The target was chorismate mutase from Variovorax.

Target sequence: MQPPSSFYALDSRTVSASPDQALARLNALHDQLDGIDERLLHALRQRLDCSTRIGLHKRKHGMSLLEPWRMDRVQRLASAFAADHGIHGGFLQALYSLIIDEACRLELEVMKTSCDSGSK

Starting binder sequence: DVEQLRRQIQMSKDNFELFMREKEAEIAEAARNASGGEERQAVAEAEEHLRRFREHPERLFAYQDRELAKEERRQQ

A model of the two together, with the target as the first chain:
């Protein structure tokens, strides 16, 4: 079966049309991605800063270190968001698992500092 | 101090056990009330979700126990 004539015309037009315009559009998309990445990284930093404040609060009041109902809630929110927006659910679950692991590490570091404070 | 850290970790384990009992009871109730294939499938999915979910807090407890043991040795 031979491809239709429009197939060849499309190939020729794509190759010869506007390489500078194609590059310019690609660069514009990269600029959009850079802006998105900046907002993403700042939101992540803010979330981790909040985890440090939560750790200090837990230390001050002798509270439980892990909050399983919150961990479950966050995972359920991530799964629902993925389903609603066509994002692979396994991806968001893995992402939030990494974020929660780092938050736990930061909270524990705050607790360990309390163990050290009496000797300095 | 190390004693406070030990207590906070134990509180976390106690709360995790309570959470698991609560969720298992919710699933058992839903299973008793399931009246069709769609509801039975939802129960099966909740069971699998809970099974997979528990692995994460258990891994974090293992990490916390190791860090507590390090602090206990340092205090001695």
């Amino acid at each position: 079966m031979q491809p239709p004539s429009s197939f060849y015309a499309l190939d020729s037009r794509t190759v010869s049309a506007s390489p500078d315009q194609a590059l310019a559009r690609l660069n514009a998309l990269h600029d959009q991605l850079d802006g998105i990445d900046e907002r993403l990284l700042h939101a992540l930093r803010q979330r981790l800063d909040c985890s440090t404040r939560i750790g200090l609060h837990k230390r001050k009041h002798g509270m439980s270190l892990l909050e399983p109902w919150r961990m479950d809630r966050v995972q359920r929110l991530a799964s629902a968001f993925a389903a609603d927006h066509g994002i692979h659910g396994g991806f968001l679950q893995a992402l939030y698992s990494l974020i929660i692991d780092e938050a736990c590490r930061l909270e524990l570091e705050v607790m360990k500092t309390s163990c050290d404070s009496g000797s300095k | 101090d190390v004693e406070q850290l030990r207590r906070q970790i134990q509180m976390s384990k106690d709360n995790f056990e309570l959470f698991m009992r609560e969720k298992e009871a919710e699933i058992a109730e839903a299973a008793r009330n399931a009246s069709g294939g769609e509801e039975r499938q939802a129960v099966a999915e909740a069971e699998e979700h809970l099974r997979r979910f528990r692995e994460h807090p258990e891994r974090l407890f293992a990490y916390q126990d190791r860090e507590l043991a390090k602090e206990e040795r340092r205090q001695q």

Every structure and binding outcome described here was predicted by computation, and none was measured.

## Variant 1: Q8Y, R59K, L60I

In the starting binder, Gln8 hydrogen-bonded to the backbone of target Lys58 and Met63 and lay against Gly62, Met63 and Met111. Binder Arg59 formed a salt bridge with target Asp101, and binder Leu60 touched target Leu66, Asp101 and Cys104. Adding Q8Y, R59K and L60I was predicted to make binding far weaker, and they were dropped.

The tyrosine bonded to the backbone of target Arg59 instead, the lysine made no lasting contact, and the isoleucine traded target Asp101 for Met71. Lost polar contacts on both binder helices may have contributed.

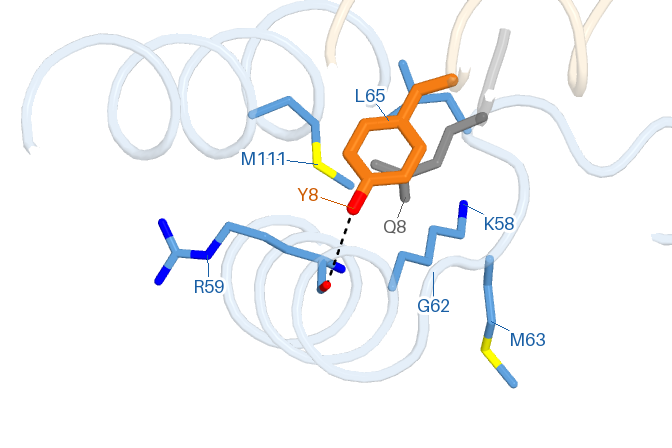
Q8Y near target Lys58, Arg59 and Met63, with the old side chain gray, the new one orange and target residues blue. Dashes in these pictures mark polar contacts in a single prediction; the text counts only contacts that most of the models share.

## Variant 2: S12N, F19M

On the binder's first helix, Ser12 hydrogen-bonded to target Ser64 and the backbone of Leu65 and Leu66, while binder Phe19 rested on target Pro68, Trp69 and Asp72. The predictions made S12N with F19M a heavy loser for binding, and the starting design stayed.

This variant could not be placed reliably on the target, so its contacts were unknown. Asparagine may have been too large for a site so near the target's backbone.

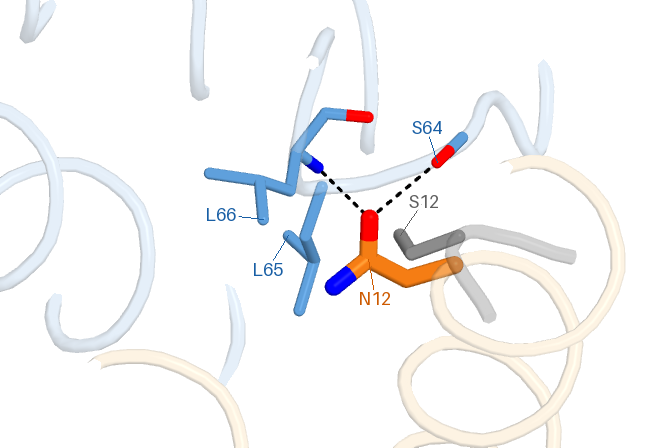
S12N beside target Ser64, Leu65 and Leu66.

## Variant 3: Q8W, M11N

Binder Gln8 held the target backbone at Lys58 and Met63, and binder Met11 lay against target Met63 and Ser64. Swapped into the starting design, Q8W and M11N severely impaired predicted binding and were discarded.

The tryptophan touched target Arg59, Met111 and Ser114 without replacing the glutamine's hydrogen bonds, and the asparagine only grazed target Ser64. Together they probably loosened the hold on the target loop around Met63.

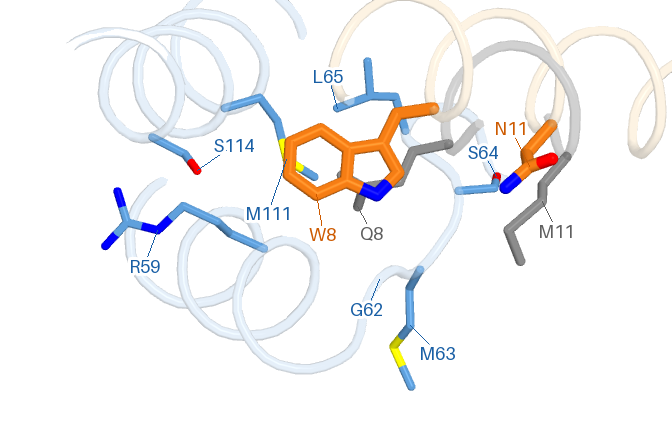
Q8W and M11N among target Arg59, Met63, Ser64, Met111 and Ser114.

## Variant 4: Q8D, S12V

Binder Gln8 and Ser12 both hydrogen-bonded to the backbone of that loop. When Q8D and S12V were applied, modelled binding weakened greatly, and neither was kept.

No dependable bound arrangement emerged. Aspartate lacks glutamine's reach and donor group, and valine has no hydroxyl, so the original bonds were probably unavailable.

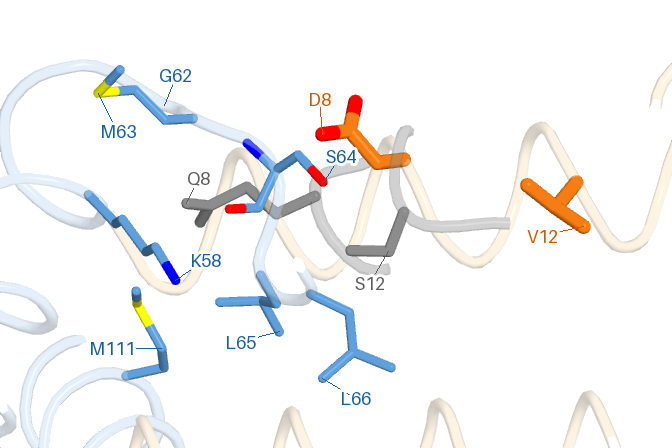
Q8D and S12V, with the variant laid onto the earlier design's pose, near target Lys58 and Gly62 through Leu66.

## Variant 5: Q8D, P57V

Binder Gln8 bonded to target Lys58 and Met63, while Pro57, on the binder's second helix, touched target Met71. Adding Q8D and P57V was expected to make binding weaker, so the starting design remained.

The aspartate retained only the contact with target Met111, and the valine met target Leu66 in place of Met71. The missing backbone bonds were a likely cause, although neither mutation was tested alone.

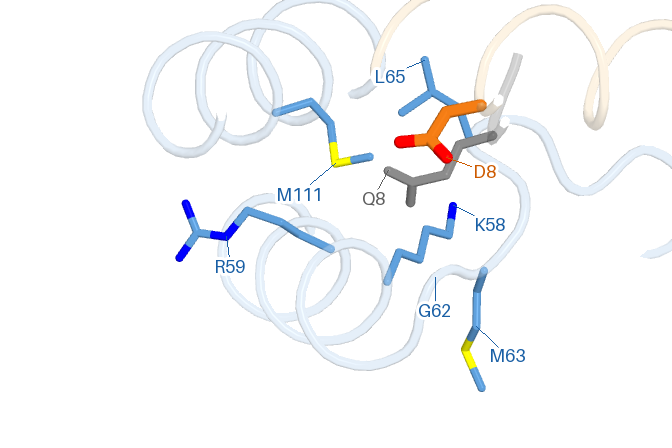
Q8D near target Lys58, Met63 and Met111.

## Variant 6: Q8R, E71V

Binder Gln8 gripped the target loop, and binder Glu71 lay against target Lys112, close to the like charge of Asp116. Q8R with E71V came out about neutral for predicted binding and was not carried forward.

The arginine bonded to the backbone of target Arg59 and lay along Gly62, Met63, Leu65 and Met111. The valine touched target Lys112 and Cys115 and removed the charge conflict with Asp116. Either a long, flexible donor could stand in for glutamine, or the valine offset a loss.

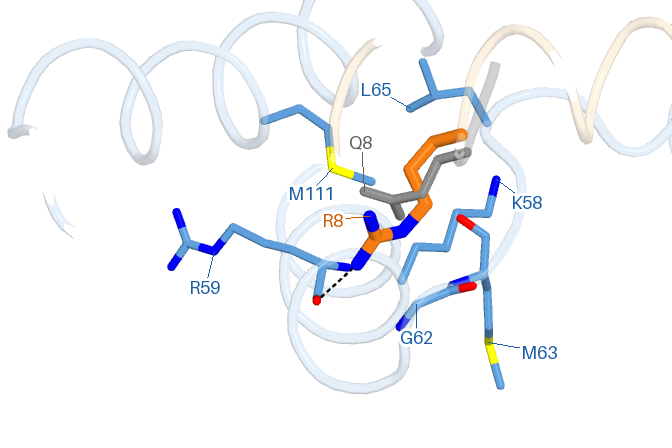
Q8R near target Arg59, Gly62, Met63, Leu65 and Met111.

## Variant 7: P57M

Binder Pro57 touched only target Met71. Swapped into the starting design, P57M boosted predicted binding, and this variant became the best design so far.

The methionine reached target Leu66 and Pro68 as well as Met71, probably covering this nonpolar patch better than the compact proline ring could. Replacing proline may also have eased the helix. Elsewhere, binder Arg52 gained a hydrogen bond to target Gln93.

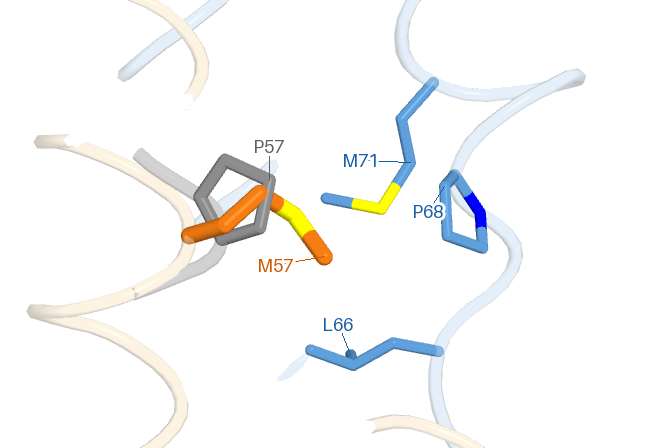
P57M beside target Leu66, Pro68 and Met71.

## Variant 8: N15D, H49Y, F61L

Binder Asn15 hydrogen-bonded to target Ser64 and touched Pro68 and Trp69. Binder His49 bonded to target Asp72 and touched Arg76, and binder Phe61 met target Leu66. When N15D, H49Y and F61L were applied, computed binding strengthened, and all three were kept alongside P57M.

Each new residue preserved its predecessor's partners, and the tyrosine also reached target Gln75. Its larger ring may have helped, as may a charged acceptor for target Ser64, but the gain could be assigned only to the group.

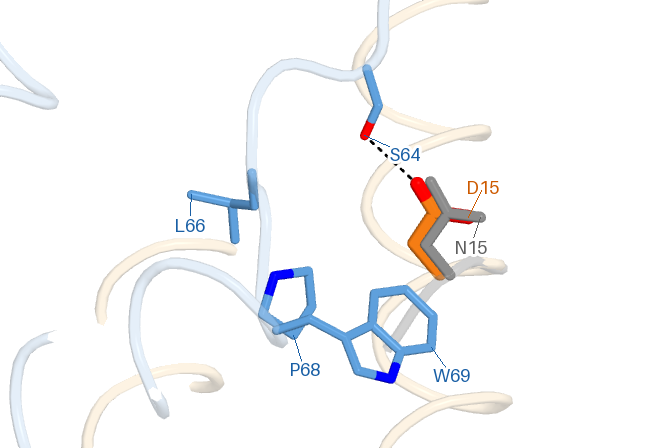
N15D near target Ser64, Leu66, Pro68 and Trp69.

## Variant 9: D1S

Asp1, at the binder's tip, only brushed target Ser114 and Cys115. Adding D1S was predicted to make little difference to binding, and it was not retained.

The serine was equally peripheral, which probably explained why removing the charge mattered so little.

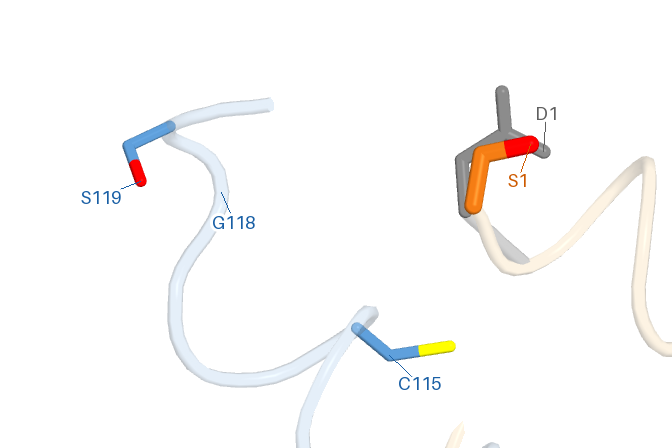
D1S near target Cys115, Gly118 and Ser119.

## Variant 10: L18I

Leu18, on the binder's first helix, leaned on target Trp69. In the predictions L18I was about neutral for binding, and leucine stayed.

Isoleucine met the same tryptophan, suggesting that this contact tolerated either branching pattern.

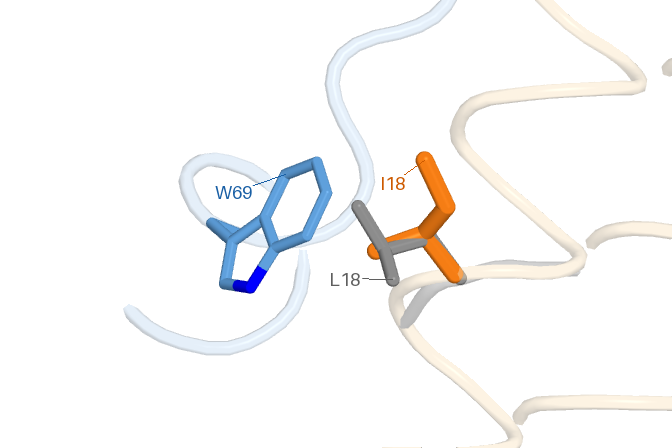
L18I beside target Trp69.

## Variant 11: F19V, E67Q

Binder Phe19 covered target Pro68, Trp69 and Asp72. Binder Glu67 touched target Leu108 and formed a salt bridge with Lys112, though it sat near the like charge of Glu109. Swapped into the best design so far, F19V and E67Q impaired modelled binding and were dropped.

The valine fell short of target Asp72, which paired with binder Lys23, and the glutamine reduced the salt bridge to a hydrogen bond. The smaller nonpolar surface, the lost charge pair or both could have been responsible.

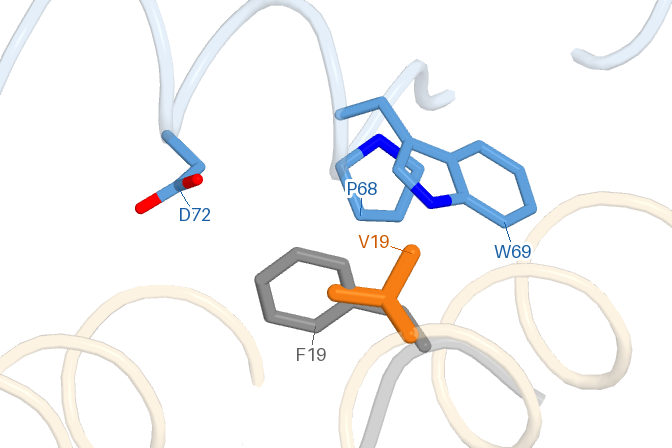
F19V beside target Pro68, Trp69 and Asp72.

## Variant 12: E45D

Glu45, on the binder's second helix, had no consistent partner on the target. When E45D was applied, predicted binding persisted essentially unchanged, and the mutation was left out.

The aspartate also stayed clear of the target, so a shorter side chain of the same charge presumably had little to disturb.

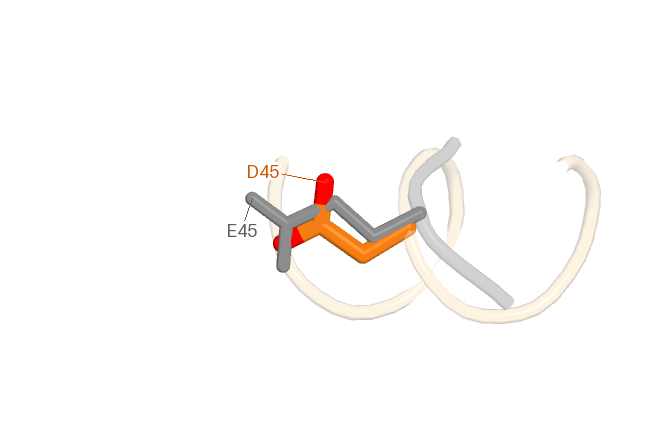
E45D, with no target residue close enough to be drawn.

## Variant 13: D1I, H56R

Binder Asp1 grazed target Ser114 and Cys115, whereas binder His56 lay against target Ser97 and Ile100 and hydrogen-bonded to Asp101. Adding D1I and H56R was expected to make binding weaker, and both were set aside.

The isoleucine remained marginal. The arginine touched only target Ser97 and, despite its charge, formed no salt bridge with Asp101. Binder Leu60 lost contact with that aspartate too. Since position 1 had tolerated serine, losing the histidine's fit was the likelier cause.

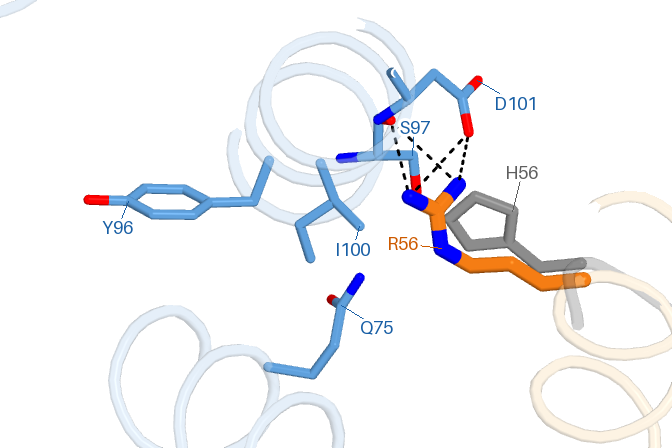
H56R near target Ser97, Ile100 and Asp101.

## Variant 14: E17K

Glu17, on the binder's first helix, made no lasting contact with the target. E17K was computed to be roughly neutral for binding and was not adopted.

The lysine found no partner either, probably leaving the reversed charge too remote to matter.

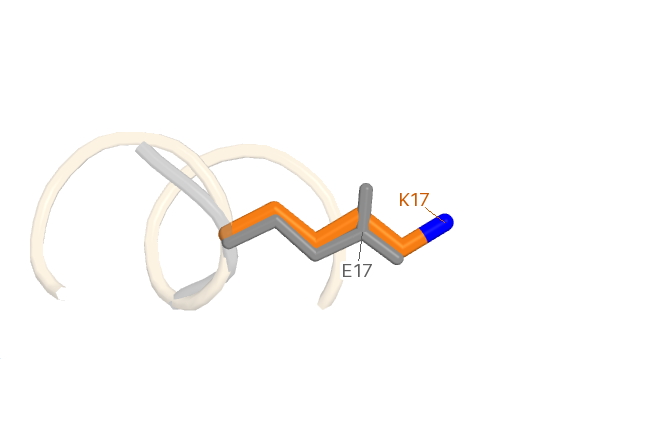
E17K, with no target residue near enough to show.

## Variant 15: D15N, Q64H

Binder Asp15 bonded to target Ser64 and touched Pro68 and Trp69, while binder Gln64 met target Leu65. Swapped into the best design so far, D15N and Q64H did not appreciably alter predicted binding, and neither was kept.

The restored asparagine had the same partners as aspartate, hinting that charge was not essential there. The histidine added target Leu66 and Cys104, but this broader contact brought the pair no evident gain.

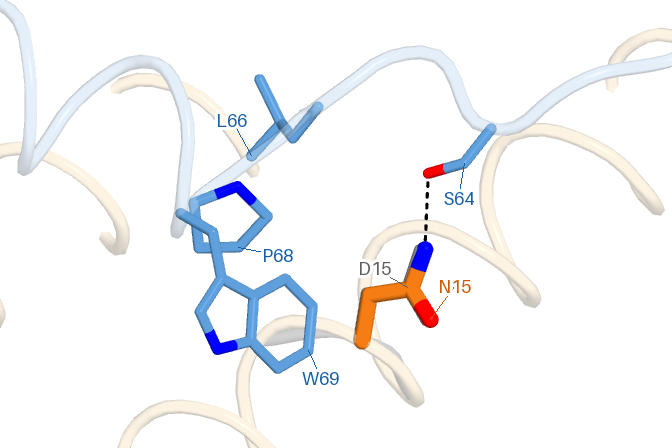
D15N near target Ser64, Leu66, Pro68 and Trp69.

## Variant 16: D15E, M57F

Binder Asp15 still engaged target Ser64, Pro68 and Trp69, but binder Met57 by now rested only on target Met71. When D15E and M57F were applied, modelled binding strengthened, giving a new best design so far.

The glutamate kept the aspartate's partners, while the phenylalanine spanned target Leu66, Pro68 and Met71. Binder Leu60 also gained contact with target Met71. A broad, rigid ring plausibly filled the patch better than flexible methionine, although a contribution from D15E could not be excluded.

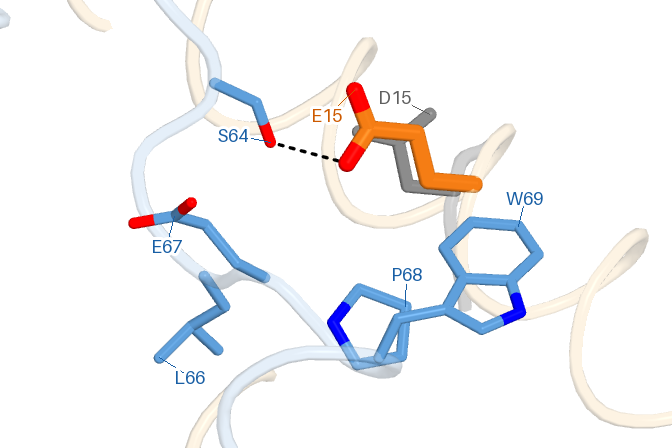
D15E near target Ser64, Glu67, Pro68 and Trp69.

## Variant 17: Q8T, F19L, R74P

Binder Gln8 bonded to the backbone of target Lys58 and Met63, binder Phe19 covered target Pro68, Trp69 and Asp72, and binder Arg74 formed a salt bridge with target Asp116. The combination of Q8T, F19L and R74P was a predicted loser for binding and was rejected.

The threonine stayed against the loop, with a main-chain bond to target Leu65, but lost the glutamine's hydrogen bonds. The leucine missed target Asp72, and the proline gave up the salt bridge and may have strained the helix. Any of these could have contributed.

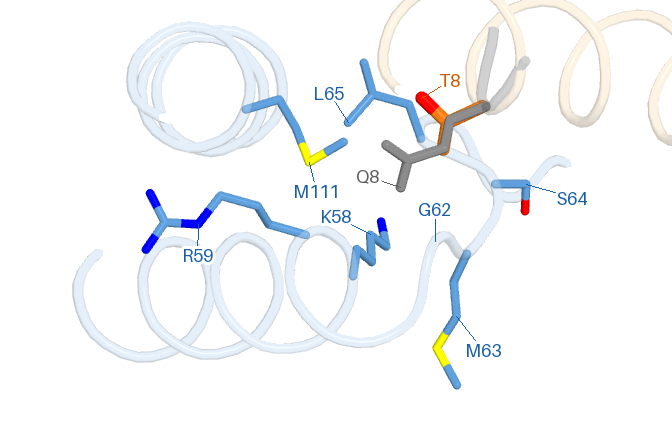
Q8T near target Lys58, Met63, Ser64, Leu65 and Met111.

## Variant 18: F57K, L60T

Binder Phe57 lay across target Leu66, Pro68 and Met71, and binder Leu60 touched target Leu66, Met71, Asp101 and Cys104. Adding F57K and L60T was predicted to make binding far weaker, and they were discarded.

The lysine retained only target Met71, and the threonine scarcely reached target Asp101. A charged residue and a small polar one probably left the hydrophobic patch poorly covered.

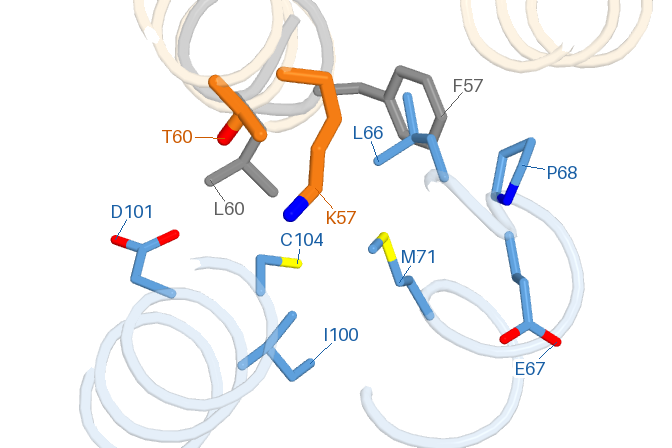
F57K and L60T among target Leu66, Pro68, Met71, Asp101 and Cys104.

## The final design

The best design overall was variant 16, which differed from the start by N15E, H49Y, P57F and F61L. It was predicted to bind far better than the starting design, with a confidently modelled interface.

Final binder sequence: DVEQLRRQIQMSKDEFELFMREKEAEIAEAARNASGGEERQAVAEAEEYLRRFREHFERLLAYQDRELAKEERRQQ

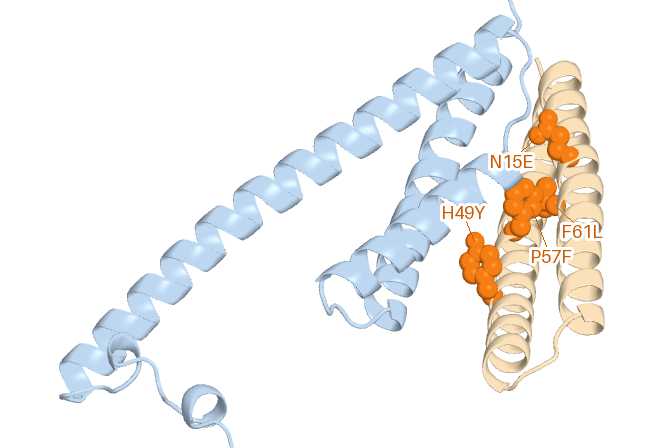
The whole final complex, with the target pale blue, the binder pale orange and side chains that differ from the start as orange spheres.

## What the target favored

The predictions favored generous nonpolar cover for target Leu66, Pro68 and Met71, supplied by binder Phe53, Phe57, Leu60 and Leu61. The clearest evidence came from position 57, where methionine alone improved on proline and phenylalanine was part of a further gain.

Along the target loop from Gly62 to Leu66, they favored hydrogen-bonding side chains of suitable length: a long donor such as glutamine at binder position 8, a small serine at 12, and an amide or acid at 15 to meet target Ser64. The preferred design also set binder Phe19 against target Pro68 and Trp69, and paired binder Tyr49, His56, Glu67 and Arg74 with target Asp72, Asp101, Lys112 and Asp116, respectively.

The predictions argued against aromatic or short residues at binder position 8, larger ones at 12, nonaromatic ones at 19, arginine at 56, and polar ones at 57 and 60. These cautions all came from combined mutations, so individual blame remained uncertain. The single mutations at binder positions 1, 17, 18 and 45, at or beyond the edge of the interface, left predicted binding about the same.